Designing a nanobody against a FeoA family protein

The target, a FeoA family protein from Nostocales: MFTPFSFTGCSLELLKPGEKGIIISCKTQDESIRKKLISMGITTGNSIILEQQFPSLIVKFNNISMTIDRQTARAIYVRVVDG

The starting nanobody, numbered sequentially along its chain: QVQLQESGGGLVQAGGSLRLSCAASERISSLYAMGWFRQGPGKEREFAAAINLDGDTLYYADSVKGRFTISRDNDKNTVYLQMNSLKPDDTAVYYCAALKDWSGLPPFTAKSYDYWGQGTQVTVSS

A model of the two together, with the target as the first chain:
Amino acid sequence: MFTPFSFTGCSLELLKPGEKGIIISCKTQDESIRKKLISMGITTGNSIILEQQFPSLIVKFNNISMTIDRQTARAIYVRVVDG
Amino acid sequence: QVQLQESGGGLVQAGGSLRLSCAASERISSLYAMGWFRQGPGKEREFAAAINLDGDTLYYADSVKGRFTISRDNDKNTVYLQMNSLKPDDTAVYYCAALKDWSGLPPFTAKSYDYWGQGTQVTVSS
Repeated sequence: MFTPFSFTGCSLELLKPGEKGIIISCKTQDESIRKKLISMGITTGNSIILEQQFPSLIVKFNNISMTIDRQTARAIYVRVVDG
Repeated sequence: QVQLQESGGGLVQAGGSLRLSCAASERISSLYAMGWFRQGPGKEREFAAAINLDGDTLYYADSVKGRFTISRDNDKNTVYLQMNSLKPDDTAVYYCAALKDWSGLPPFTAKSYDYWGQGTQVTVSS
């Protein structure tokens, strides 16, 4: 008997280039990361695309491409949009 | 009051490059963000690029990403916009803007910025 696992999100850092997700939560205990997320305009319920993994992370949010460090990307959890 | 002076505009052929400079009247390390906006003929002012001045976040409008690079020189209190692979659609007055204290809005929003330069004309010919 197989019981399916419900998987509702993964860290933005783990997306492949070109993948799109809906931001479901931002999880961090680091106040500097929290402030950076707010200043970038990152909000739950909106879509985000990972554009580049290497050499550095680049994301697209609201038609703006942004550089993002890996610690900050780790704090963003997304539900990947079904392709 | 932060005063901003743009320079580096001019006439250039399509495919060419220009570097814009924006000198600030105070240390840019004391500012929250600086950015570039542009207004083409008959168009609304639009975002081009911005830098959070803690140094680790760069922002680019989709229309310029991969062609424009924003950077800074703290010693000269100057932010630069390197513009490569210029197209006629890049023709605009380019305005430098600065934000001293975070306003609750992101750096790619014109309403975030308290201080504006006079603008420098960039004209890209076919």

All structures and effects on binding described here come from computer prediction, not from laboratory measurement.

1. The starting design is the first baseline. Its Y32, in CDR1, hydrogen-bonds to target S39; T57, in CDR2, grazes target K36, M40 and T67; and P106, in CDR3, rests against target G41. Is Y32G/T57D/P106I good or bad for binding? Very bad, by prediction. The model cannot place the variant reliably on the target. Losing the tyrosine's hydrogen bond may contribute, but the three effects cannot be separated.

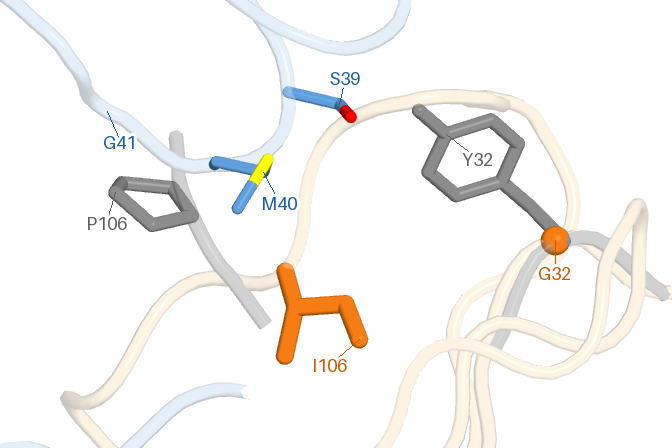
P106I and Y32G, laid onto the baseline's pose near target S39, M40 and G41, with old side chains gray, new ones orange and target residues blue. Here and below, any dashes link polar atoms that lie close in one sampled model; the text follows the consensus of the predictions, so the two can differ.

2. The nanobody's F108, in CDR3, packs against target I64. Is the F108T variant a stronger or weaker binder than the baseline? Weaker, the model predicts. Threonine still reaches I64, but a small, partly polar side chain probably covers this hydrophobic spot less well than an aromatic ring.

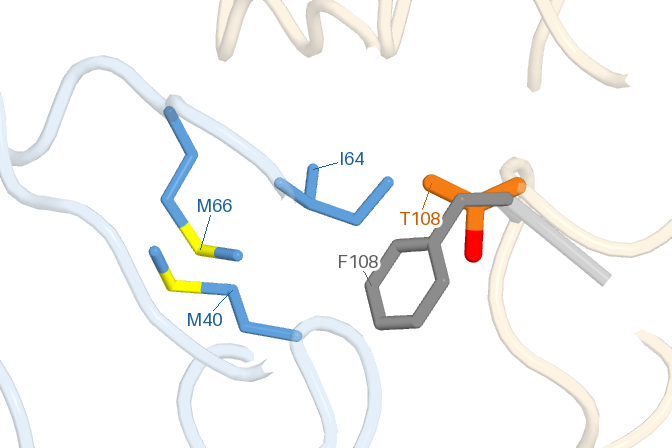
F108T beside target M40, I64 and M66.

3. D54, in CDR2, has no lasting contact with the target. Would you expect D54K to improve or spoil binding? It seems to do neither in the prediction. Lysine finds no partner either, which may be why reversing the charge matters so little.

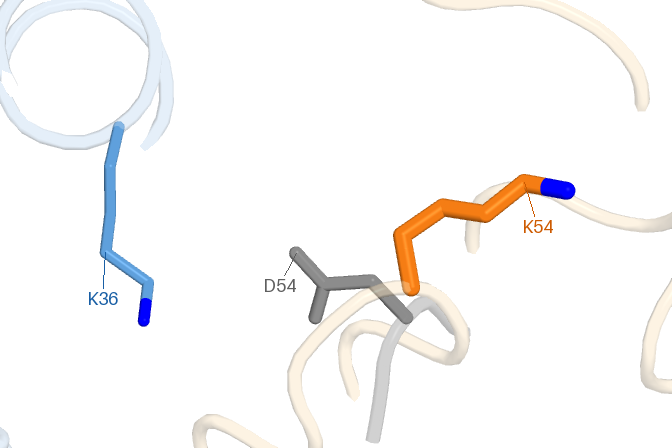
D54K near target K36.

4. In CDR2, L58 lies against target T67 and hydrogen-bonds to it through the backbone, while Y59 covers target M40, I64 and M66. In CDR3, W102 leans on target I38 and S39. Is L58I/Y59T/W102L good or bad for binding? It is predicted to be very bad, and no dependable bound arrangement emerges. Removing two aromatic rings plausibly strips away too much hydrophobic contact, though no single substitution can be blamed.

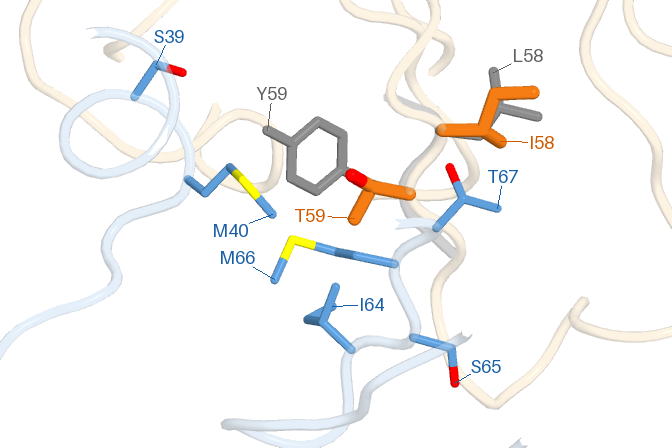
Y59T and L58I beside target M40, I64, M66 and T67.

5. In CDR2, N52 just brushes target S39, and T57 lightly meets target K36, M40 and T67. In CDR3, F108 sits on target I64. Does N52L/T57I/F108D bind more strongly or more weakly than the baseline? Far more weakly, according to the model, which settles on no convincing complex. Burying a charged aspartate against I64 would be costly, but the two CDR2 substitutions may share the responsibility.

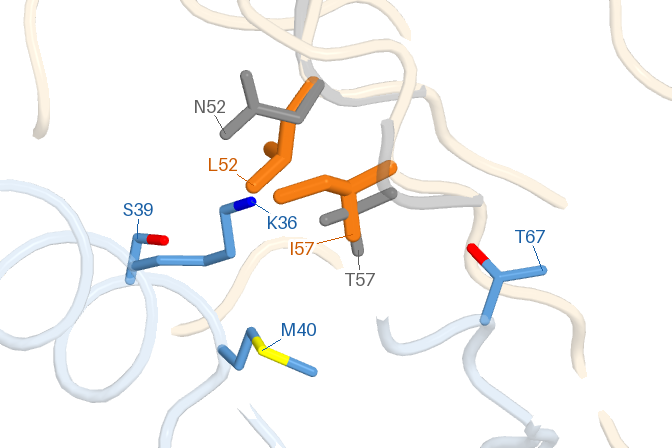
T57I and N52L, laid onto the baseline's pose near target K36, S39, M40 and T67.

6. F108 packs on target I64, whereas its CDR3 neighbors K111 and S112 have no regular contact with the target. Does F108Y/K111E/S112A tend to improve or spoil binding? It tends to improve predicted binding, and this design becomes the baseline. Y108 keeps I64, adds target M66 and hydrogen-bonds to the backbone of target M40, while E111 and A112 stay out of contact. A ring with a polar tip plausibly suits a hydrophobic patch edged by exposed backbone, although the gain belongs to the three substitutions together.

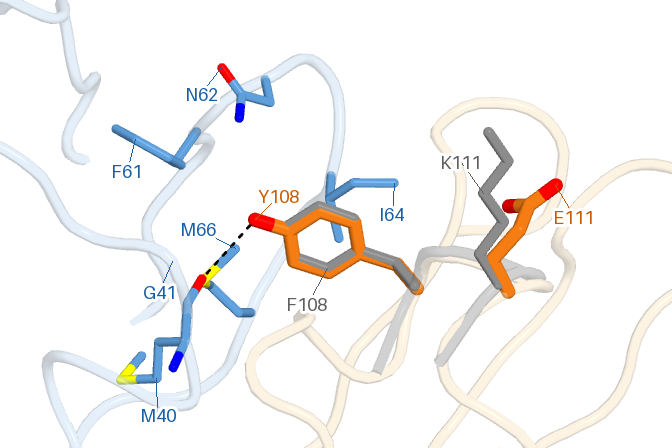
F108Y and K111E, with target M40, I64 and M66 among the residues drawn.

7. The nanobody's L58 packs on target T67 and forms backbone hydrogen bonds with it. Is L58Q good or bad for binding? Neither, as modelled, so the baseline keeps leucine. Glutamine preserves all of these contacts. Because the hydrogen bonds use the nanobody's main chain, the side chain is probably secondary.

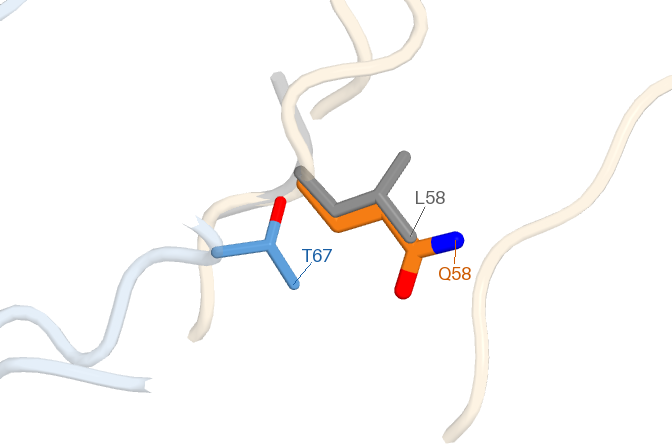
L58Q beside target T67.

8. In the baseline, T57 rests on target M40, W102 rests on target I38, and A110, in CDR3, makes no stable contact. Is T57S/W102D/A110R a stronger or weaker binder? Neither: it is predicted to be about on par, and is not adopted. S57 only skims target T67, and neither D102 nor R110 engages the target. The tryptophan therefore looks dispensable in this setting, unless the other substitutions offset its loss.

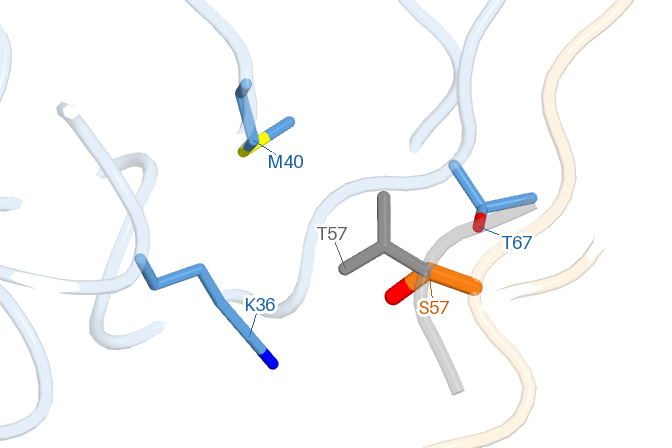
T57S near target K36, M40 and T67.

9. The nanobody's Y108 hydrogen-bonds to the backbone of target M40 and packs on target I64 and M66. Can you tell whether Y108W improves or spoils binding? It spoils predicted binding badly. Tryptophan lies against M40, I64 and M66, but the hydrogen bond is gone. Its double ring probably fits the site poorly, and it has no hydroxyl to offer the backbone.

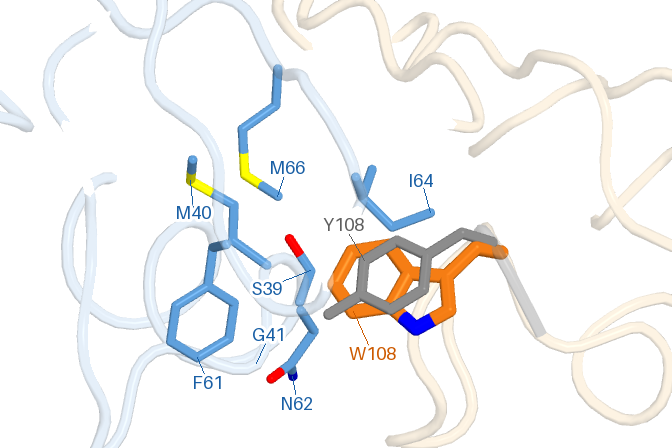
Y108W among target M40, G41, I64 and M66.

10. Y32 and the CDR3 residue P107 each make only glancing contact with target S39, while Y59 spans target M40, I64 and M66. Is Y32R/Y59V/P107E good or bad for binding? Very bad, in the prediction. R32 merely grazes target K35, V59 retains only M66, and E107 packs on S39 with a new backbone-to-backbone hydrogen bond. Elsewhere, W102 gains target K35, P106 settles on target G41, and Y108 trades its bond to the M40 backbone for one to target N62. Reduced hydrophobic cover at position 59 and the changed bonding of Y108 may outweigh the gains, but no substitution is isolated here.

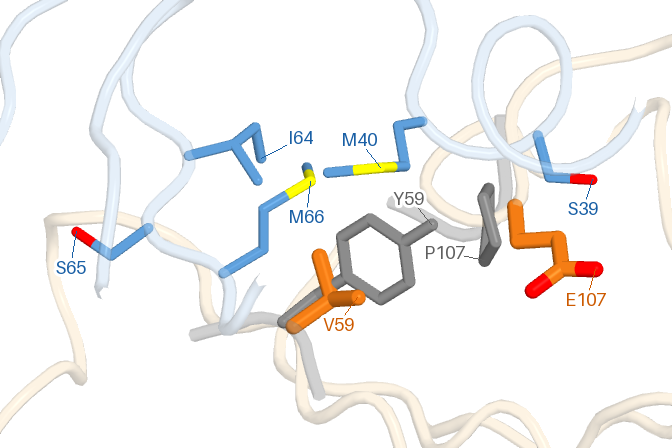
Y59V and P107E beside target S39, M40, I64 and M66.

11. The nanobody's P106 lightly touches target S39, M40 and G41. Is P106G a stronger or weaker binder than the baseline? Weaker, by prediction. Glycine keeps only a faint contact with S39. Proline restricts the backbone and glycine frees it, so the loop may lose some of its shape along with a little contact.

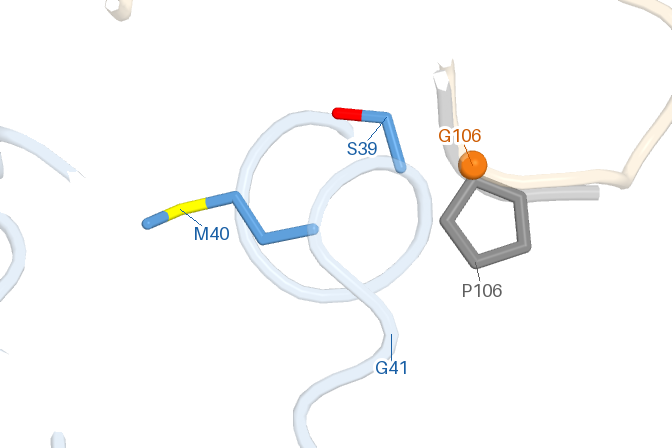
P106G beside target S39, M40 and G41.

12. The nanobody's T57 packs against target M40. Does T57L help or harm binding? The model expects harm. Leucine packs on both M40 and target K36, so the added contact does not explain the result. One possibility is that a larger side chain crowds this spot, which would fit serine being tolerated in design 8.

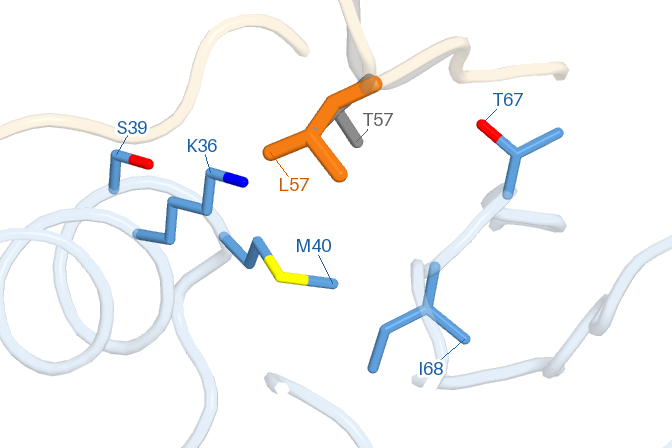
T57L near target K36, M40 and T67.

13. A110, in CDR3, has no persistent contact with the target. Is A110E good or bad for binding? Good, as computed, and it joins the baseline. Glutamate makes no steady contact either, so the interface offers no direct explanation. An effect on loop shape or a longer-range electrostatic effect is conceivable.

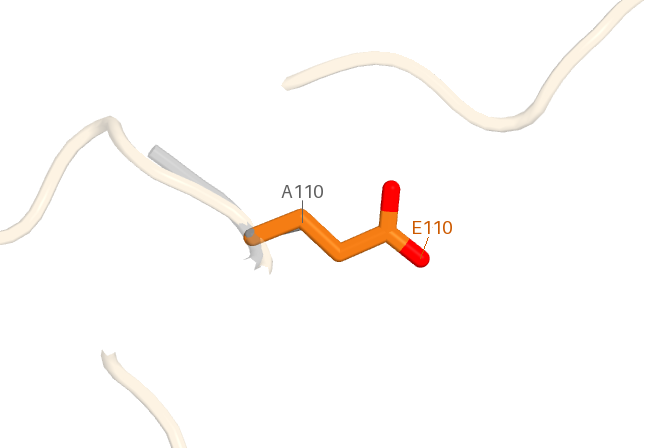
A110E, with no target residue close enough to be drawn.

14. In the baseline that now carries E110, Y108 bonds to the backbone of target M40 and packs on target I64. Is Y108W stronger or weaker in this setting? Much weaker, the model predicts. Tryptophan touches target M40, F61, I64 and M66, but the hydrogen bond disappears, as does the packing of nanobody P106 on M40. Together with design 9, this suggests that fit and a well-placed hydroxyl matter more here than touching additional residues.

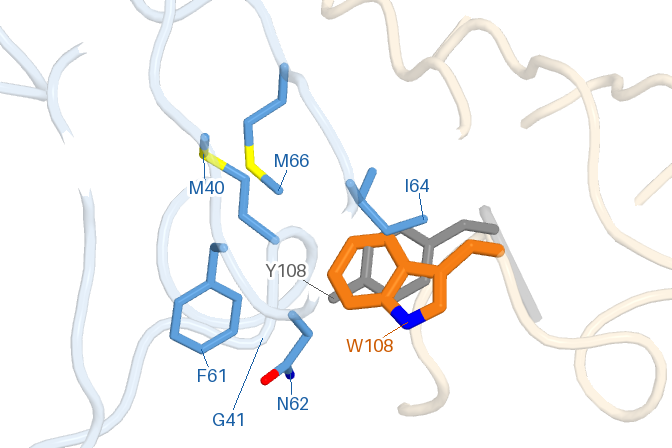
Y108W among target M40, F61, I64 and M66.

15. The nanobody's P107 makes only slight contact with target S39. Would you expect P107L to improve or spoil binding? It improves predicted binding and enters the baseline. L107 packs on S39 and forms a backbone-to-backbone hydrogen bond with it. Y32 also bonds to S39, and W102 packs on target K35 and bonds to its backbone. Framework D62 is no longer close to the like-charged target E51, though P106 loses its packing on target M40. Proline lacks a backbone NH, so replacing it probably supplies the missing donor. E107 made the same kind of bond in design 10, where the accompanying substitutions may have masked any benefit.

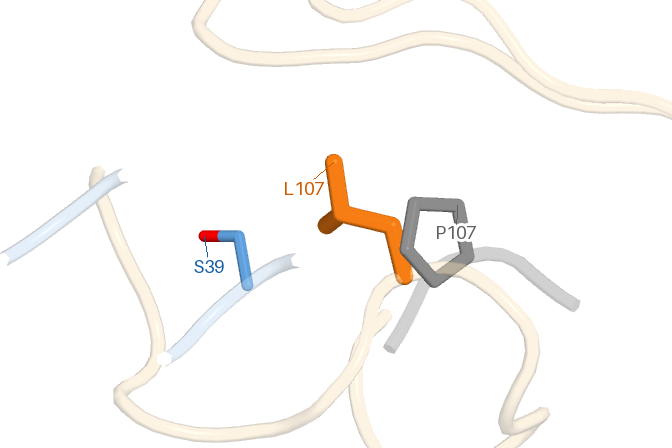
P107L beside target S39.

16. L107 now packs on target S39 and bonds to its backbone. Is L107I good or bad for binding? Neither, in the model, so leucine stays. Isoleucine keeps the hydrogen bond but loses the packing, and nanobody D62 is again near target E51. The similar result suggests that the backbone bond counts for more than the exact side-chain shape.

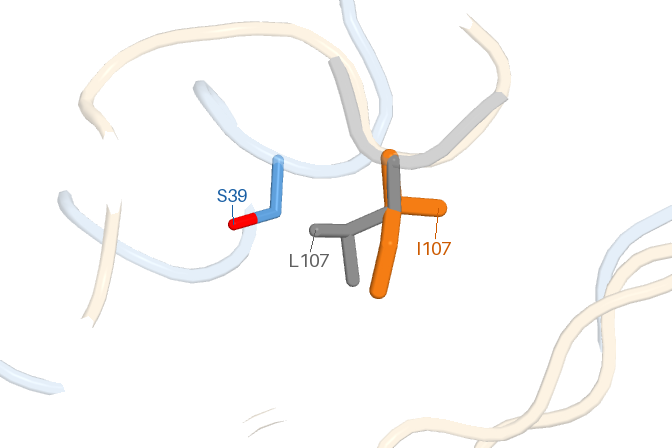
L107I beside target S39.

17. L58 still lies against target T67, with backbone hydrogen bonds to it. Is L58Y a stronger or weaker binder than the baseline? It is predicted to be about level, and the baseline stands. Tyrosine keeps the same contacts, as glutamine did, which again points to a position that works mainly through its main chain.

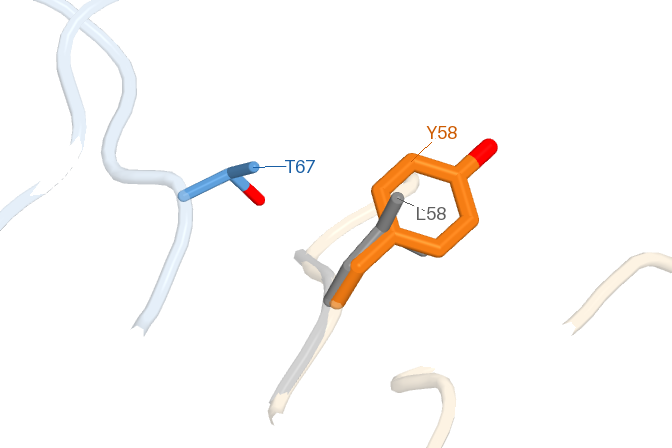
L58Y beside target T67.

The best design overall is design 15, which carries P107L/F108Y/A110E/K111E/S112A, all in CDR3. It is predicted to bind far better than the starting nanobody, and its interface is modelled with confidence.

Its sequence is: QVQLQESGGGLVQAGGSLRLSCAASERISSLYAMGWFRQGPGKEREFAAAINLDGDTLYYADSVKGRFTISRDNDKNTVYLQMNSLKPDDTAVYYCAALKDWSGLPLYTEEAYDYWGQGTQVTVSS

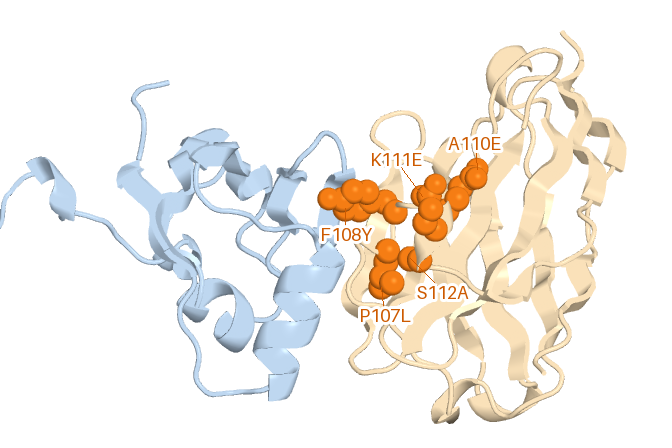
The whole final complex, with the target pale blue, the nanobody pale orange and the side chains that differ from the start as orange spheres.

The predictions favor aromatic cover for the target's hydrophobic patch of M40, I64 and M66. Nanobody Y59 and Y108 provide it, with framework F47 also on I64. Tyrosine appears the best fit at 108, where it bonds to the M40 backbone; threonine and especially tryptophan do worse. Both designs that shrink Y59 fare very poorly, although each has other substitutions.

Along the target strand, the modelled interface relies on backbone pairing of nanobody L58, Y60 and D62 with target T67, S65 and N63, respectively. Position 58 accepts aliphatic, polar and aromatic side chains. Salt bridges from nanobody D62 to target K60 and from nanobody K65 to target E51 complete this side, though neither is tested by substitution.

At the target helix, the predictions favor a free backbone NH at nanobody position 107 to bond with target S39, with leucine and isoleucine serving about equally. Nanobody Y32 and W102 add hydrogen bonds here, although their individual worth is unsettled. Proline is preferred to glycine at 106, threonine to leucine at 57, and glutamate to alanine at 110, the last for reasons the contacts leave open. Above all, the predictions argue against stripping aromatic rings from the hydrophobic patch, and against adding bulk at 57 or 108 simply to touch more of the target.